# Design review: a nanobody against a YceI-like protein

The target is a lipid/polyisoprenoid-binding YceI-like domain-containing protein from Pseudomonadota, and the sequence shown may be one domain of it. The site spans several strands and their connecting loops, mixing methionines and other hydrophobic residues with serines, threonines and a glutamine.

Target sequence: MAGFSGKWDMVTKSPMGAQSSTLDLQESGGSITGSTTSPMVGTLTLENGKASGRSATWTVKMTVPMPLTLDAQVTLDSDDTFAGTVKAGAFGSWPVTGKRAS

The binder is a nanobody (VHH) of 121 residues, starting from: QVQLQESGGGLVQPGGSLRLSCAASGRTISDFAMSWFRQAPGKEREFVAVAGRSGSETFYADSVQGRFTVSRDDAKNTVYLQMNSLKPEDTAVYYCAIMLIIAAGVAFDYWGQGTQVTVSS

Here is the predicted structure of the unmutated complex.
Amino acid sequence: MAGFSGKWDMVTKSPMGAQSSTLDLQESGGSITGSTTSPMVGTLTLENGKASGRSATWTVKMTVPMPLTLDAQVTLDSDDTFAGTVKAGAFGSWPVTGKRAS
Amino acid sequence: QVQLQESGGGLVQPGGSLRLSCAASGRTISDFAMSWFRQAPGKEREFVAVAGRSGSETFYADSVQGRFTVSRDDAKNTVYLQMNSLKPEDTAVYYCAIMLIIAAGVAFDYWGQGTQVTVSS
Repeated sequence: MAGFSGKWDMVTKSPMGAQSSTLDLQESGGSITGSTTSPMVGTLTLENGKASGRSATWTVKMTVPMPLTLDAQVTLDSDDTFAGTVKAGAFGSWPVTGKRAS
Repeated sequence: QVQLQESGGGLVQPGGSLRLSCAASGRTISDFAMSWFRQAPGKEREFVAVAGRSGSETFYADSVQGRFTVSRDDAKNTVYLQMNSLKPEDTAVYYCAIMLIIAAGVAFDYWGQGTQVTVSS
């Protein structure tokens, strides 16, 4: 029940407004698999997903419109929320939050 | 709400140069990567270049690498695209947009109205 498995709505906070994406995660044996989906980029498969305690990391490799590797590191705040950062290659790190989808 | 306004387009001969500007209002852009796209008639909007926060990194589409330079002046809340060695294939409406980092990738939003660049002999 608890943990990272399930569907999540992720929001990247910015002064300009919010952008959202969805995650469909499966956690098993300390590994995380799944996919992410956003309107502009489509669906991308997670790579190297790992969970330890209340924290998780994964990688997403984007190729369109440009090649970019995204490395996420998040920690559960509750059974239904997480917070963390996404490192977008040389563009730096950005805060993200997630809320379990109903 | 942020608004972006492009300027500096025009008619230029092949081999010529133009400098585009993208002025932002409503919010400062210093915390965001800023991007340029272009759209030729009947074609999809195509990525051109992106400038990271405070000039940390840049990235260019292969078709413009070595000819175009993106830069920014955060004090003026403005991004620039210097276009050199222009070719007829560069003819398009050029747009700037804010690049937002999301968990699944990036999003491009807050598009300007665009500025026309025409490269014609």

Numbering runs sequentially along each chain and follows no antibody scheme. All structures and binding outcomes here are computed rather than measured. Each round makes one or two swaps in the baseline, the best design up to that point.

## Round 1: Ile98Leu

Ile98, in the binder's CDR3, rests against target Met16. With leucine there, the design is predicted to bind worse, and isoleucine stays. No reliable pose emerges. Since the two residues are isomers, the position of the side-chain branch probably matters.

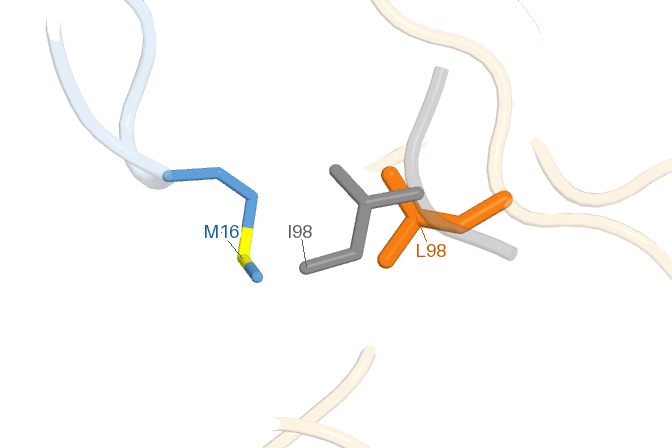
Ile98Leu beside target Met16, with the old side chain in gray, the new one in orange and the target in blue. The close-ups each come from a single predicted structure, whose polar contacts are dashed; a bond that most other predictions lack is treated as absent in the text.

## Round 2: Phe59Tyr

CDR2's Phe59 lies against target Met66 and Pro67. Predicted affinity holds about level after the swap, so the baseline stands. Tyrosine keeps both contacts, suggesting that its hydroxyl is tolerated but adds little.

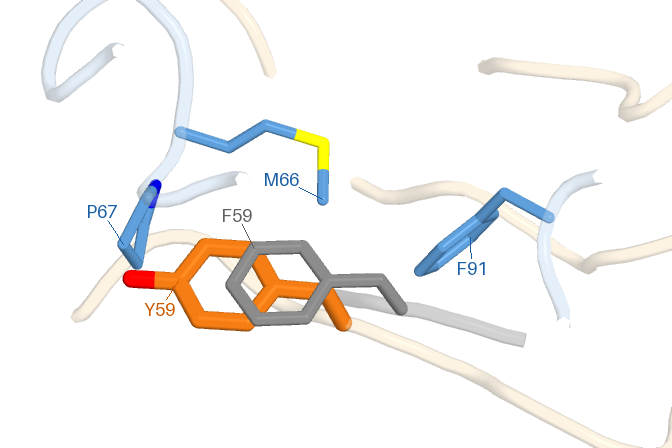
Phe59Tyr with target Met66, Pro67 and Phe91.

## Round 3: Ile101Ala

Ile101 in CDR3 meets a hydrophobic patch formed by target Val86, Ala88 and Trp94. The alanine variant is modelled to engage less strongly than the baseline and is dropped. Its pose is uncertain, but a lone methyl group is probably too short to cover that patch.

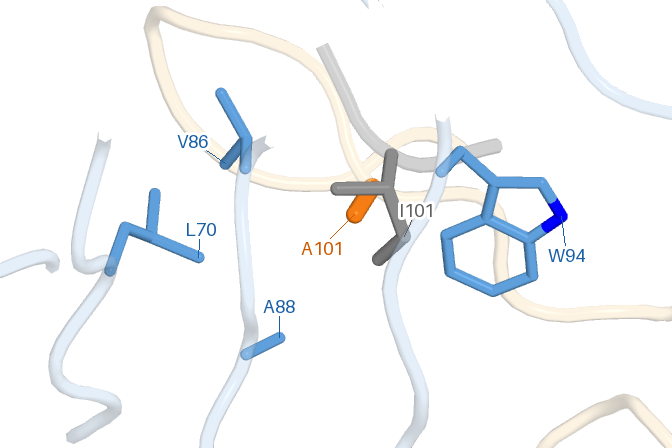
Ile101Ala with target Leu70, Val86, Ala88 and Trp94.

## Round 4: Ile29Leu/Met99Trp

CDR1's Ile29 has no consistent contact with the target, while CDR3's Met99 touches target Phe91. We expect weaker binding from this pair, and neither swap is kept. The variant cannot be placed reliably. A rigid indole may fit poorly where flexible methionine sits, although the effects of the two swaps cannot be separated.

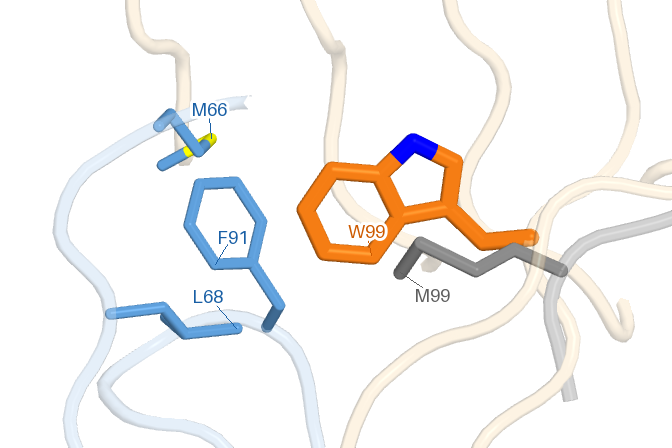
Met99Trp with target Met66, Leu68 and Phe91.

## Round 5: Ile102Pro

Ile102 in CDR3 sits against target Thr12 and Gln19. Once proline is in the sequence, computed affinity is essentially unchanged, and the baseline keeps isoleucine.

Proline only grazes target Thr12, Gln19, Ser38 and Val41. Binder Asp31 picks up target Pro15 and binder Leu100 picks up target Met40, while binder Tyr110 loses its hydrogen bond to the target's Met16 backbone. These gains and losses may cancel.

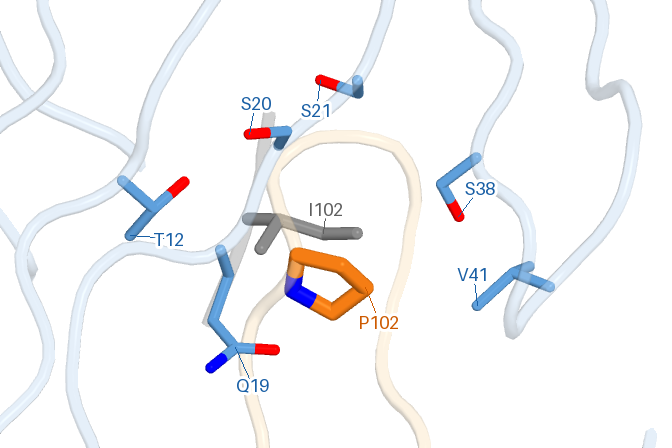
Ile102Pro with target Thr12, Gln19, Ser38 and Val41.

## Round 6: Phe59Ile/Ala104Ser

Binder Phe59 contacts target Met66 and Pro67, and CDR3's Ala104 contacts target Thr36 and Thr37. The pair is predicted to benefit binding, and both swaps enter the baseline.

The pose shifts, putting Ile59 against target Ala90 and Ser104 against target Thr36. Binder Asp31, Met99 and Leu100 gain target Pro15, Pro65 and Ser14, respectively. Binder Val2 and Ile98 leave target Met16, and binder Val50 leaves target Met66. Serine plausibly suits its threonine-rich surroundings, but the gain could come from either swap or from both together.

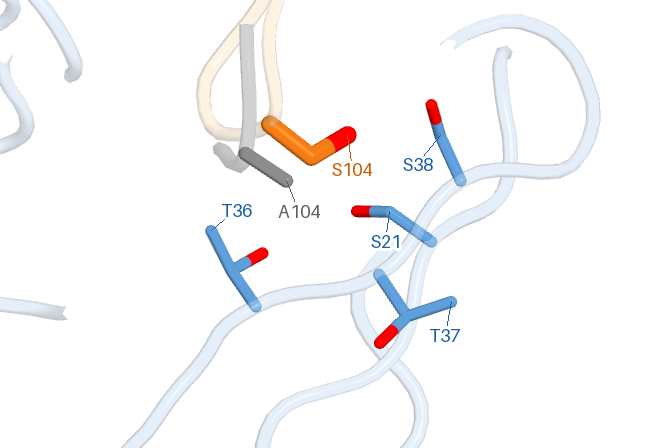
Ala104Ser with target Ser21, Thr36, Thr37 and Ser38.

## Round 7: Val106Ile/Ala107Leu

In CDR3, Val106 touches target Met62 and Pro65, and Ala107 touches target Gln19. The prediction for this variant is poorer binding, so the baseline stays.

Ile106 keeps only Pro65, while Leu107 spans target Met16, Gln19 and Met40. Binder Leu100 gains target Pro15, and the backbone of binder Ser104 hydrogen-bonds to target Ser38. However, binder Phe32, Leu100 and Ile101 lose target Met16, Gln19 and Leu70, respectively. The added bulk may disturb packing that is worth more than the new contacts.

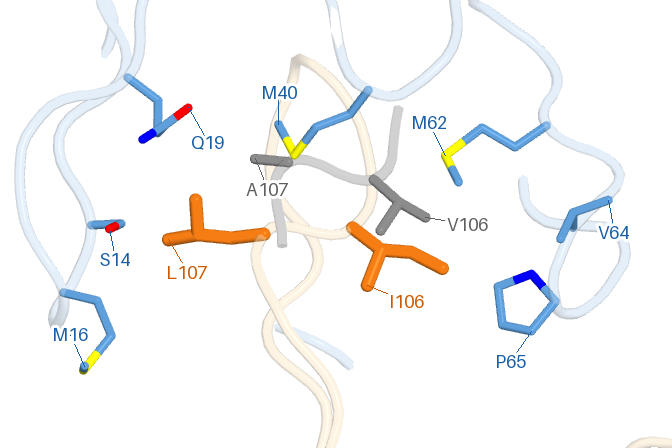
Val106Ile/Ala107Leu with target Met16, Gln19, Met40, Met62 and Pro65.

## Round 8: Ala107Leu

Binder Ala107, resting on target Gln19, now changes alone. Computed affinity decreases relative to the baseline, and the swap is set aside.

Leucine contacts only Gln19. Binder Leu100 gains target Pro15 and binder Ile102 gains target Trp94, but binder Phe32, Leu100 and Ile101 suffer the same losses as in round 7. Leucine is enough to bring about those losses in this baseline, and they may explain the decline.

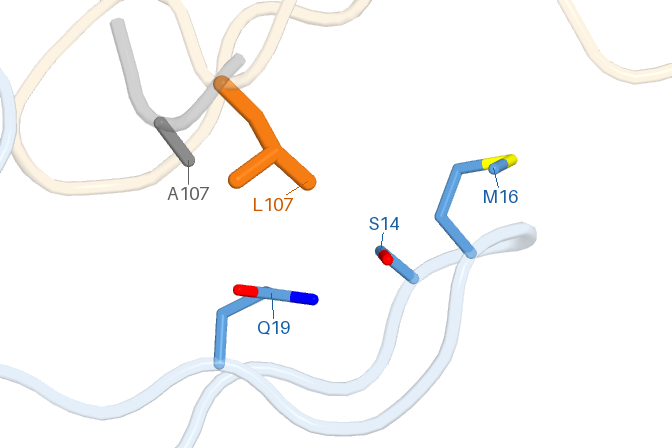
Ala107Leu with target Ser14, Met16 and Gln19.

## Round 9: Tyr110Pro

Tyr110, at the end of CDR3, leans on target Met16. The proline variant is modelled to engage more strongly and becomes the baseline.

Proline itself only brushes Met16. Binder Val2, Phe32 and Phe47 gain target Met16, Trp94 and Pro65, respectively, while binder Arg27, Asp31 and Met99 give up target Met16, Pro15 and Pro65. Because proline restricts the backbone, the benefit may come indirectly from how CDR3 is held.

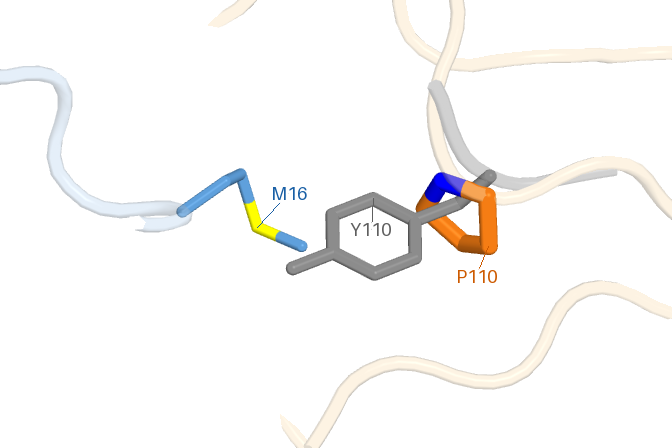
Tyr110Pro beside target Met16, with the old binder laid onto the new pose.

## Round 10: Gly105Tyr

CDR3's Gly105 makes faint contact with target Val41, Met62 and Leu70. We expect far weaker binding with tyrosine, so glycine remains. No dependable pose is found. There may be no room for a ring here, or the loop may need backbone angles that glycine adopts most easily.

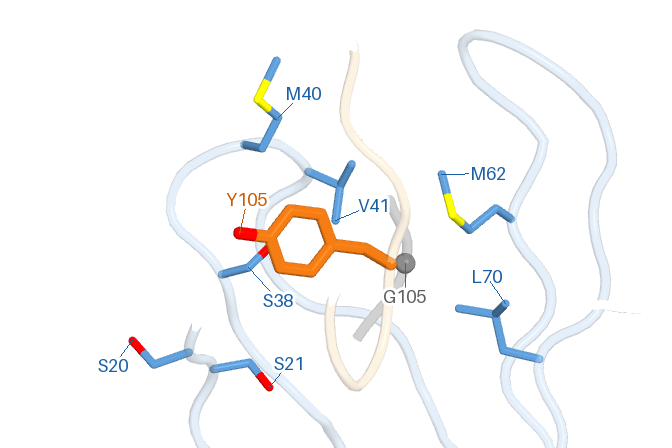
Gly105Tyr with target Ser38, Met40, Val41, Met62 and Leu70.

## Round 11: Val50Ile

Val50 in CDR2 touches target Phe91. With isoleucine in place, predicted affinity is much lower, and valine is retained.

Ile50 reaches target Met66 as well as Phe91, and binder Ile101 and Val106 gain target Trp94 and Leu68. Yet binder Phe32 and Phe47 lose target Trp94 and Pro65, and binder Arg53 loses its hydrogen bond to the target's Gly89 backbone. The extra carbon may act as a wedge in an already snug region.

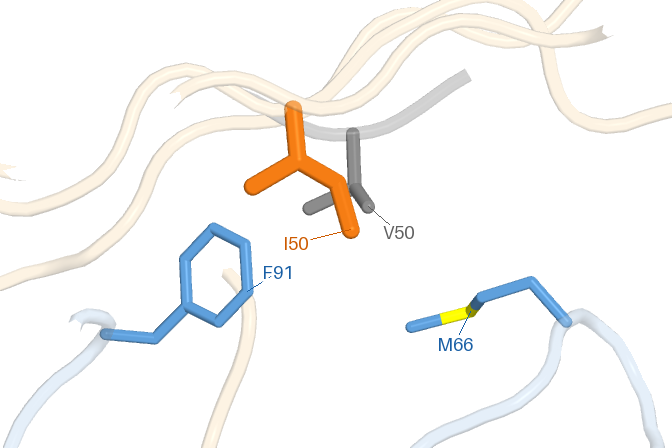
Val50Ile with target Met66 and Phe91.

## Round 12: Ala107Leu

In the current baseline, binder Ala107 just skims target Gln19 and Met40. Leucine is predicted to improve binding and is carried forward.

It settles against both residues. Binder Ile101 gains a backbone hydrogen bond to target Trp94 and loses contact with target Lys87. This baseline differs from that of round 8 only by Tyr110Pro, so the proline probably positions the loop in a way that lets leucine fill a gap. The same swap can have opposite effects in two closely related designs.

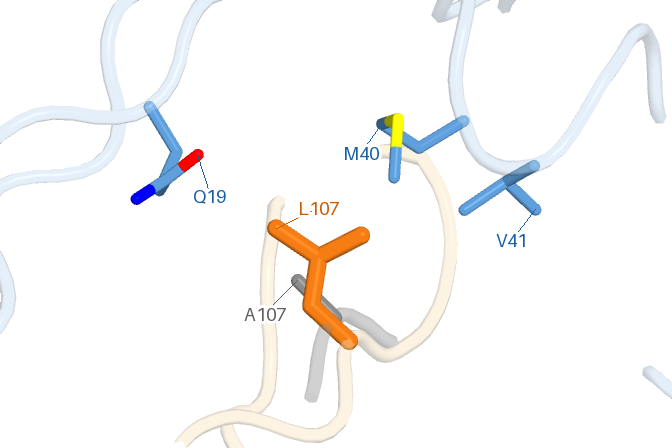
Ala107Leu with target Gln19, Met40 and Val41.

## Round 13: Ser104Arg

Binder Ser104 lies against target Thr36 and Thr37 and hydrogen-bonds to target Ser38. The arginine variant is predicted to bind far worse and is discarded. Its placement is unresolved, but a long, charged side chain probably cannot fit the polar niche that serine occupies.

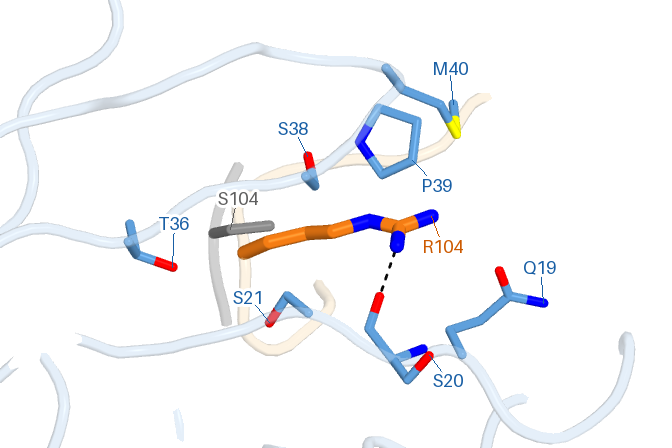
Ser104Arg with target Gln19, Ser21, Thr36, Ser38 and Met40.

## Round 14: Leu100Phe/Ile101Met

Binder Leu100 touches target Met16. Binder Ile101 nestles among target Leu70, Val86, Ala88, Phe91 and Gly92, with a backbone hydrogen bond to target Trp94. Computed affinity falls sharply after the double swap, and the baseline is unchanged. No trustworthy pose results. Both replacements are hydrophobic, which points to a problem of shape, though this round cannot assign it to either one.

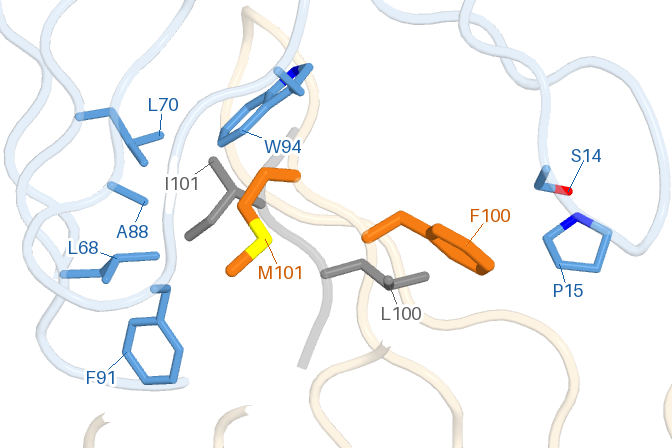
Leu100Phe/Ile101Met with target Ser14, Pro15, Leu70, Ala88, Phe91 and Trp94.

## Round 15: Arg53Leu

CDR2's Arg53 hydrogen-bonds to the backbone of target Gly89 and Ala90, shares a backbone-to-backbone bond with Ala90 and touches target Gly92. The leucine variant is modelled to engage about as strongly as the baseline, which keeps arginine.

Only the backbone-to-backbone bond survives at this position. Binder Glu57 and Ile101 also lose their hydrogen bonds to target Ala90 and Trp94. The contacts do not explain why these losses cost so little.

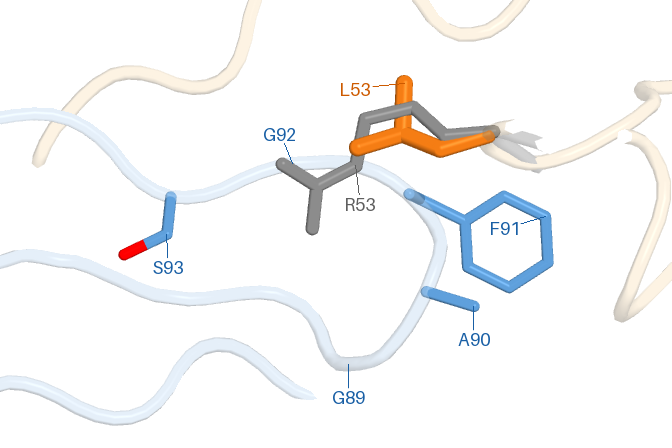
Arg53Leu with target Gly89, Ala90, Phe91 and Gly92.

## Round 16: Leu107Phe

Binder Leu107 sits against target Gln19 and Met40. We expect phenylalanine to weaken binding, so leucine stays.

The ring keeps both contacts and adds target Val41. Elsewhere, binder Arg27 loses its packing against target Pro15, and binder Arg53 loses its hydrogen bond to target Gly89 and its backbone-to-backbone bond with target Ala90. Accommodating the ring may pull the other loops out of position.

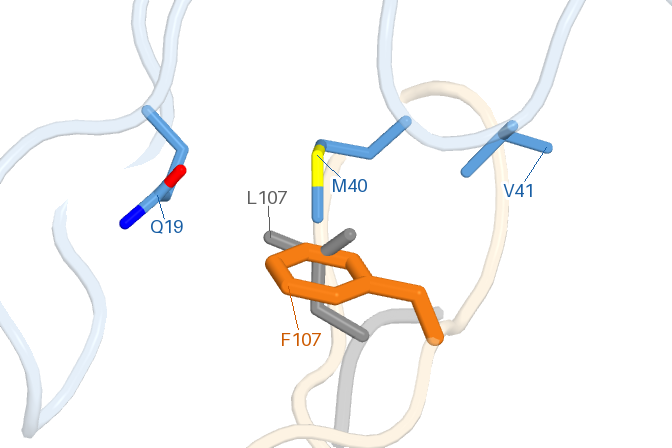
Leu107Phe with target Gln19, Met40 and Val41.

## Round 17: Ile101Tyr

Binder Ile101 occupies the patch of target Leu70, Val86, Ala88, Phe91 and Gly92, its backbone bonded to target Trp94. With tyrosine there, predicted affinity is far lower, and the swap is rejected. The pose is too uncertain to read. Together with round 3, this suggests a pocket that alanine underfills and for which tyrosine is too large or too polar.

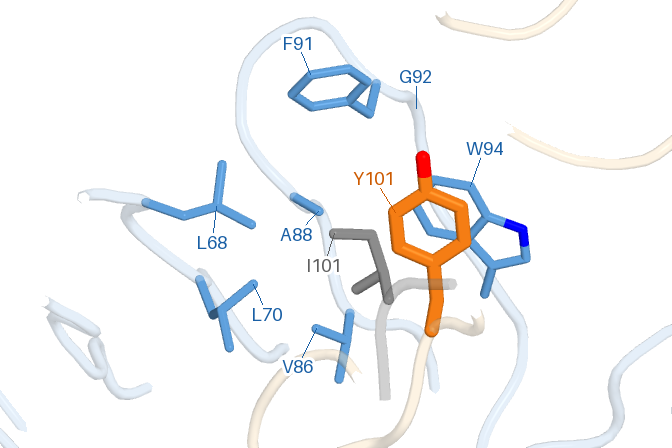
Ile101Tyr with target Leu70, Val86, Ala88, Phe91 and Trp94.

## Round 18: Leu100Phe

Binder Leu100, in contact with target Met16, now changes alone. The swap is predicted to be strongly detrimental and is not kept.

Phenylalanine spreads across target Ser14, Pro15, Met16 and Trp94. However, binder Arg27 and Ile101 lose their hydrogen bonds to target Pro15 and Trp94, and binder Phe32 leaves target Met16. The ring seems to gain contacts at its neighbours' expense. It could account for round 14 by itself, leaving the effect of Ile101Met unknown.

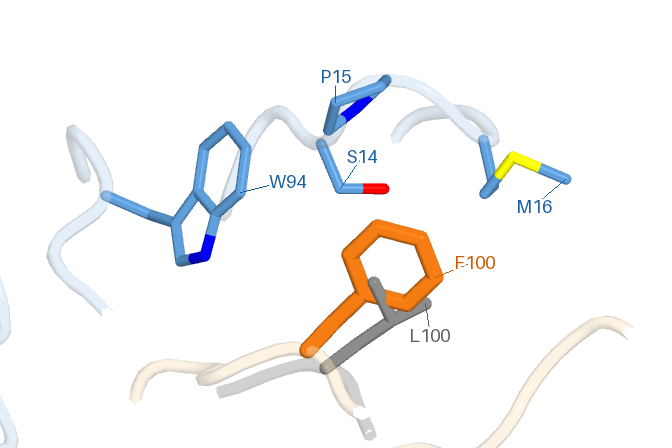
Leu100Phe with target Ser14, Pro15, Met16 and Trp94.

## The final design: Phe59Ile/Ala104Ser/Ala107Leu/Tyr110Pro

The best design is the baseline set in round 12. It is predicted to bind far better than the starting nanobody, with moderate confidence in the modelled interface.

Final sequence: QVQLQESGGGLVQPGGSLRLSCAASGRTISDFAMSWFRQAPGKEREFVAVAGRSGSETIYADSVQGRFTVSRDDAKNTVYLQMNSLKPEDTAVYYCAIMLIIASGVLFDPWGQGTQVTVSS

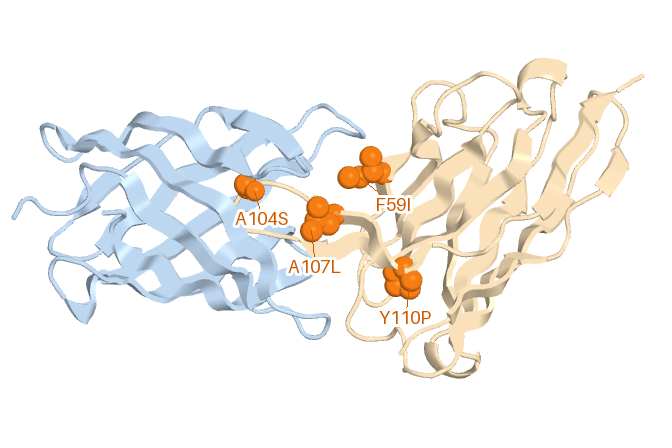
The whole final complex, with the target in pale blue, the binder in pale orange and the side chains that differ from the start as orange spheres.

## What this target wants from a binder

The predictions favor a largely hydrophobic CDR3 with closely fitted side chains. They prefer isoleucine at binder position 101, against target Leu70, Val86, Ala88 and Phe91, and leucine at 100, against target Met16. Small residues are favored at binder positions 104 and 105: a serine that hydrogen-bonds to target Ser38, followed by glycine. The serine's benefit is seen only together with Phe59Ile. Leucine at binder position 107 suits target Gln19 and Met40, but helps only in the design carrying Pro110.

Around CDR3, binder Val2, Arg27 and Phe32 hold the target's Pro15–Met16 loop, while binder Phe37, Phe47 and Phe108 cover its Pro65–Met66 loop. Binder Val50, Ile59 and Met99 gather around target Phe91. Binder positions 53, 59 and 102 appear more forgiving, each tolerating a replacement.

The predictions argue most strongly against added bulk at binder positions 50, 100, 101, 104 and 105. They also disfavor alanine at 101, leucine at 98 and phenylalanine at 107. A larger side chain often gains contacts locally while displacing others, so the favored swaps are those that fill available space and leave the surrounding loops seated.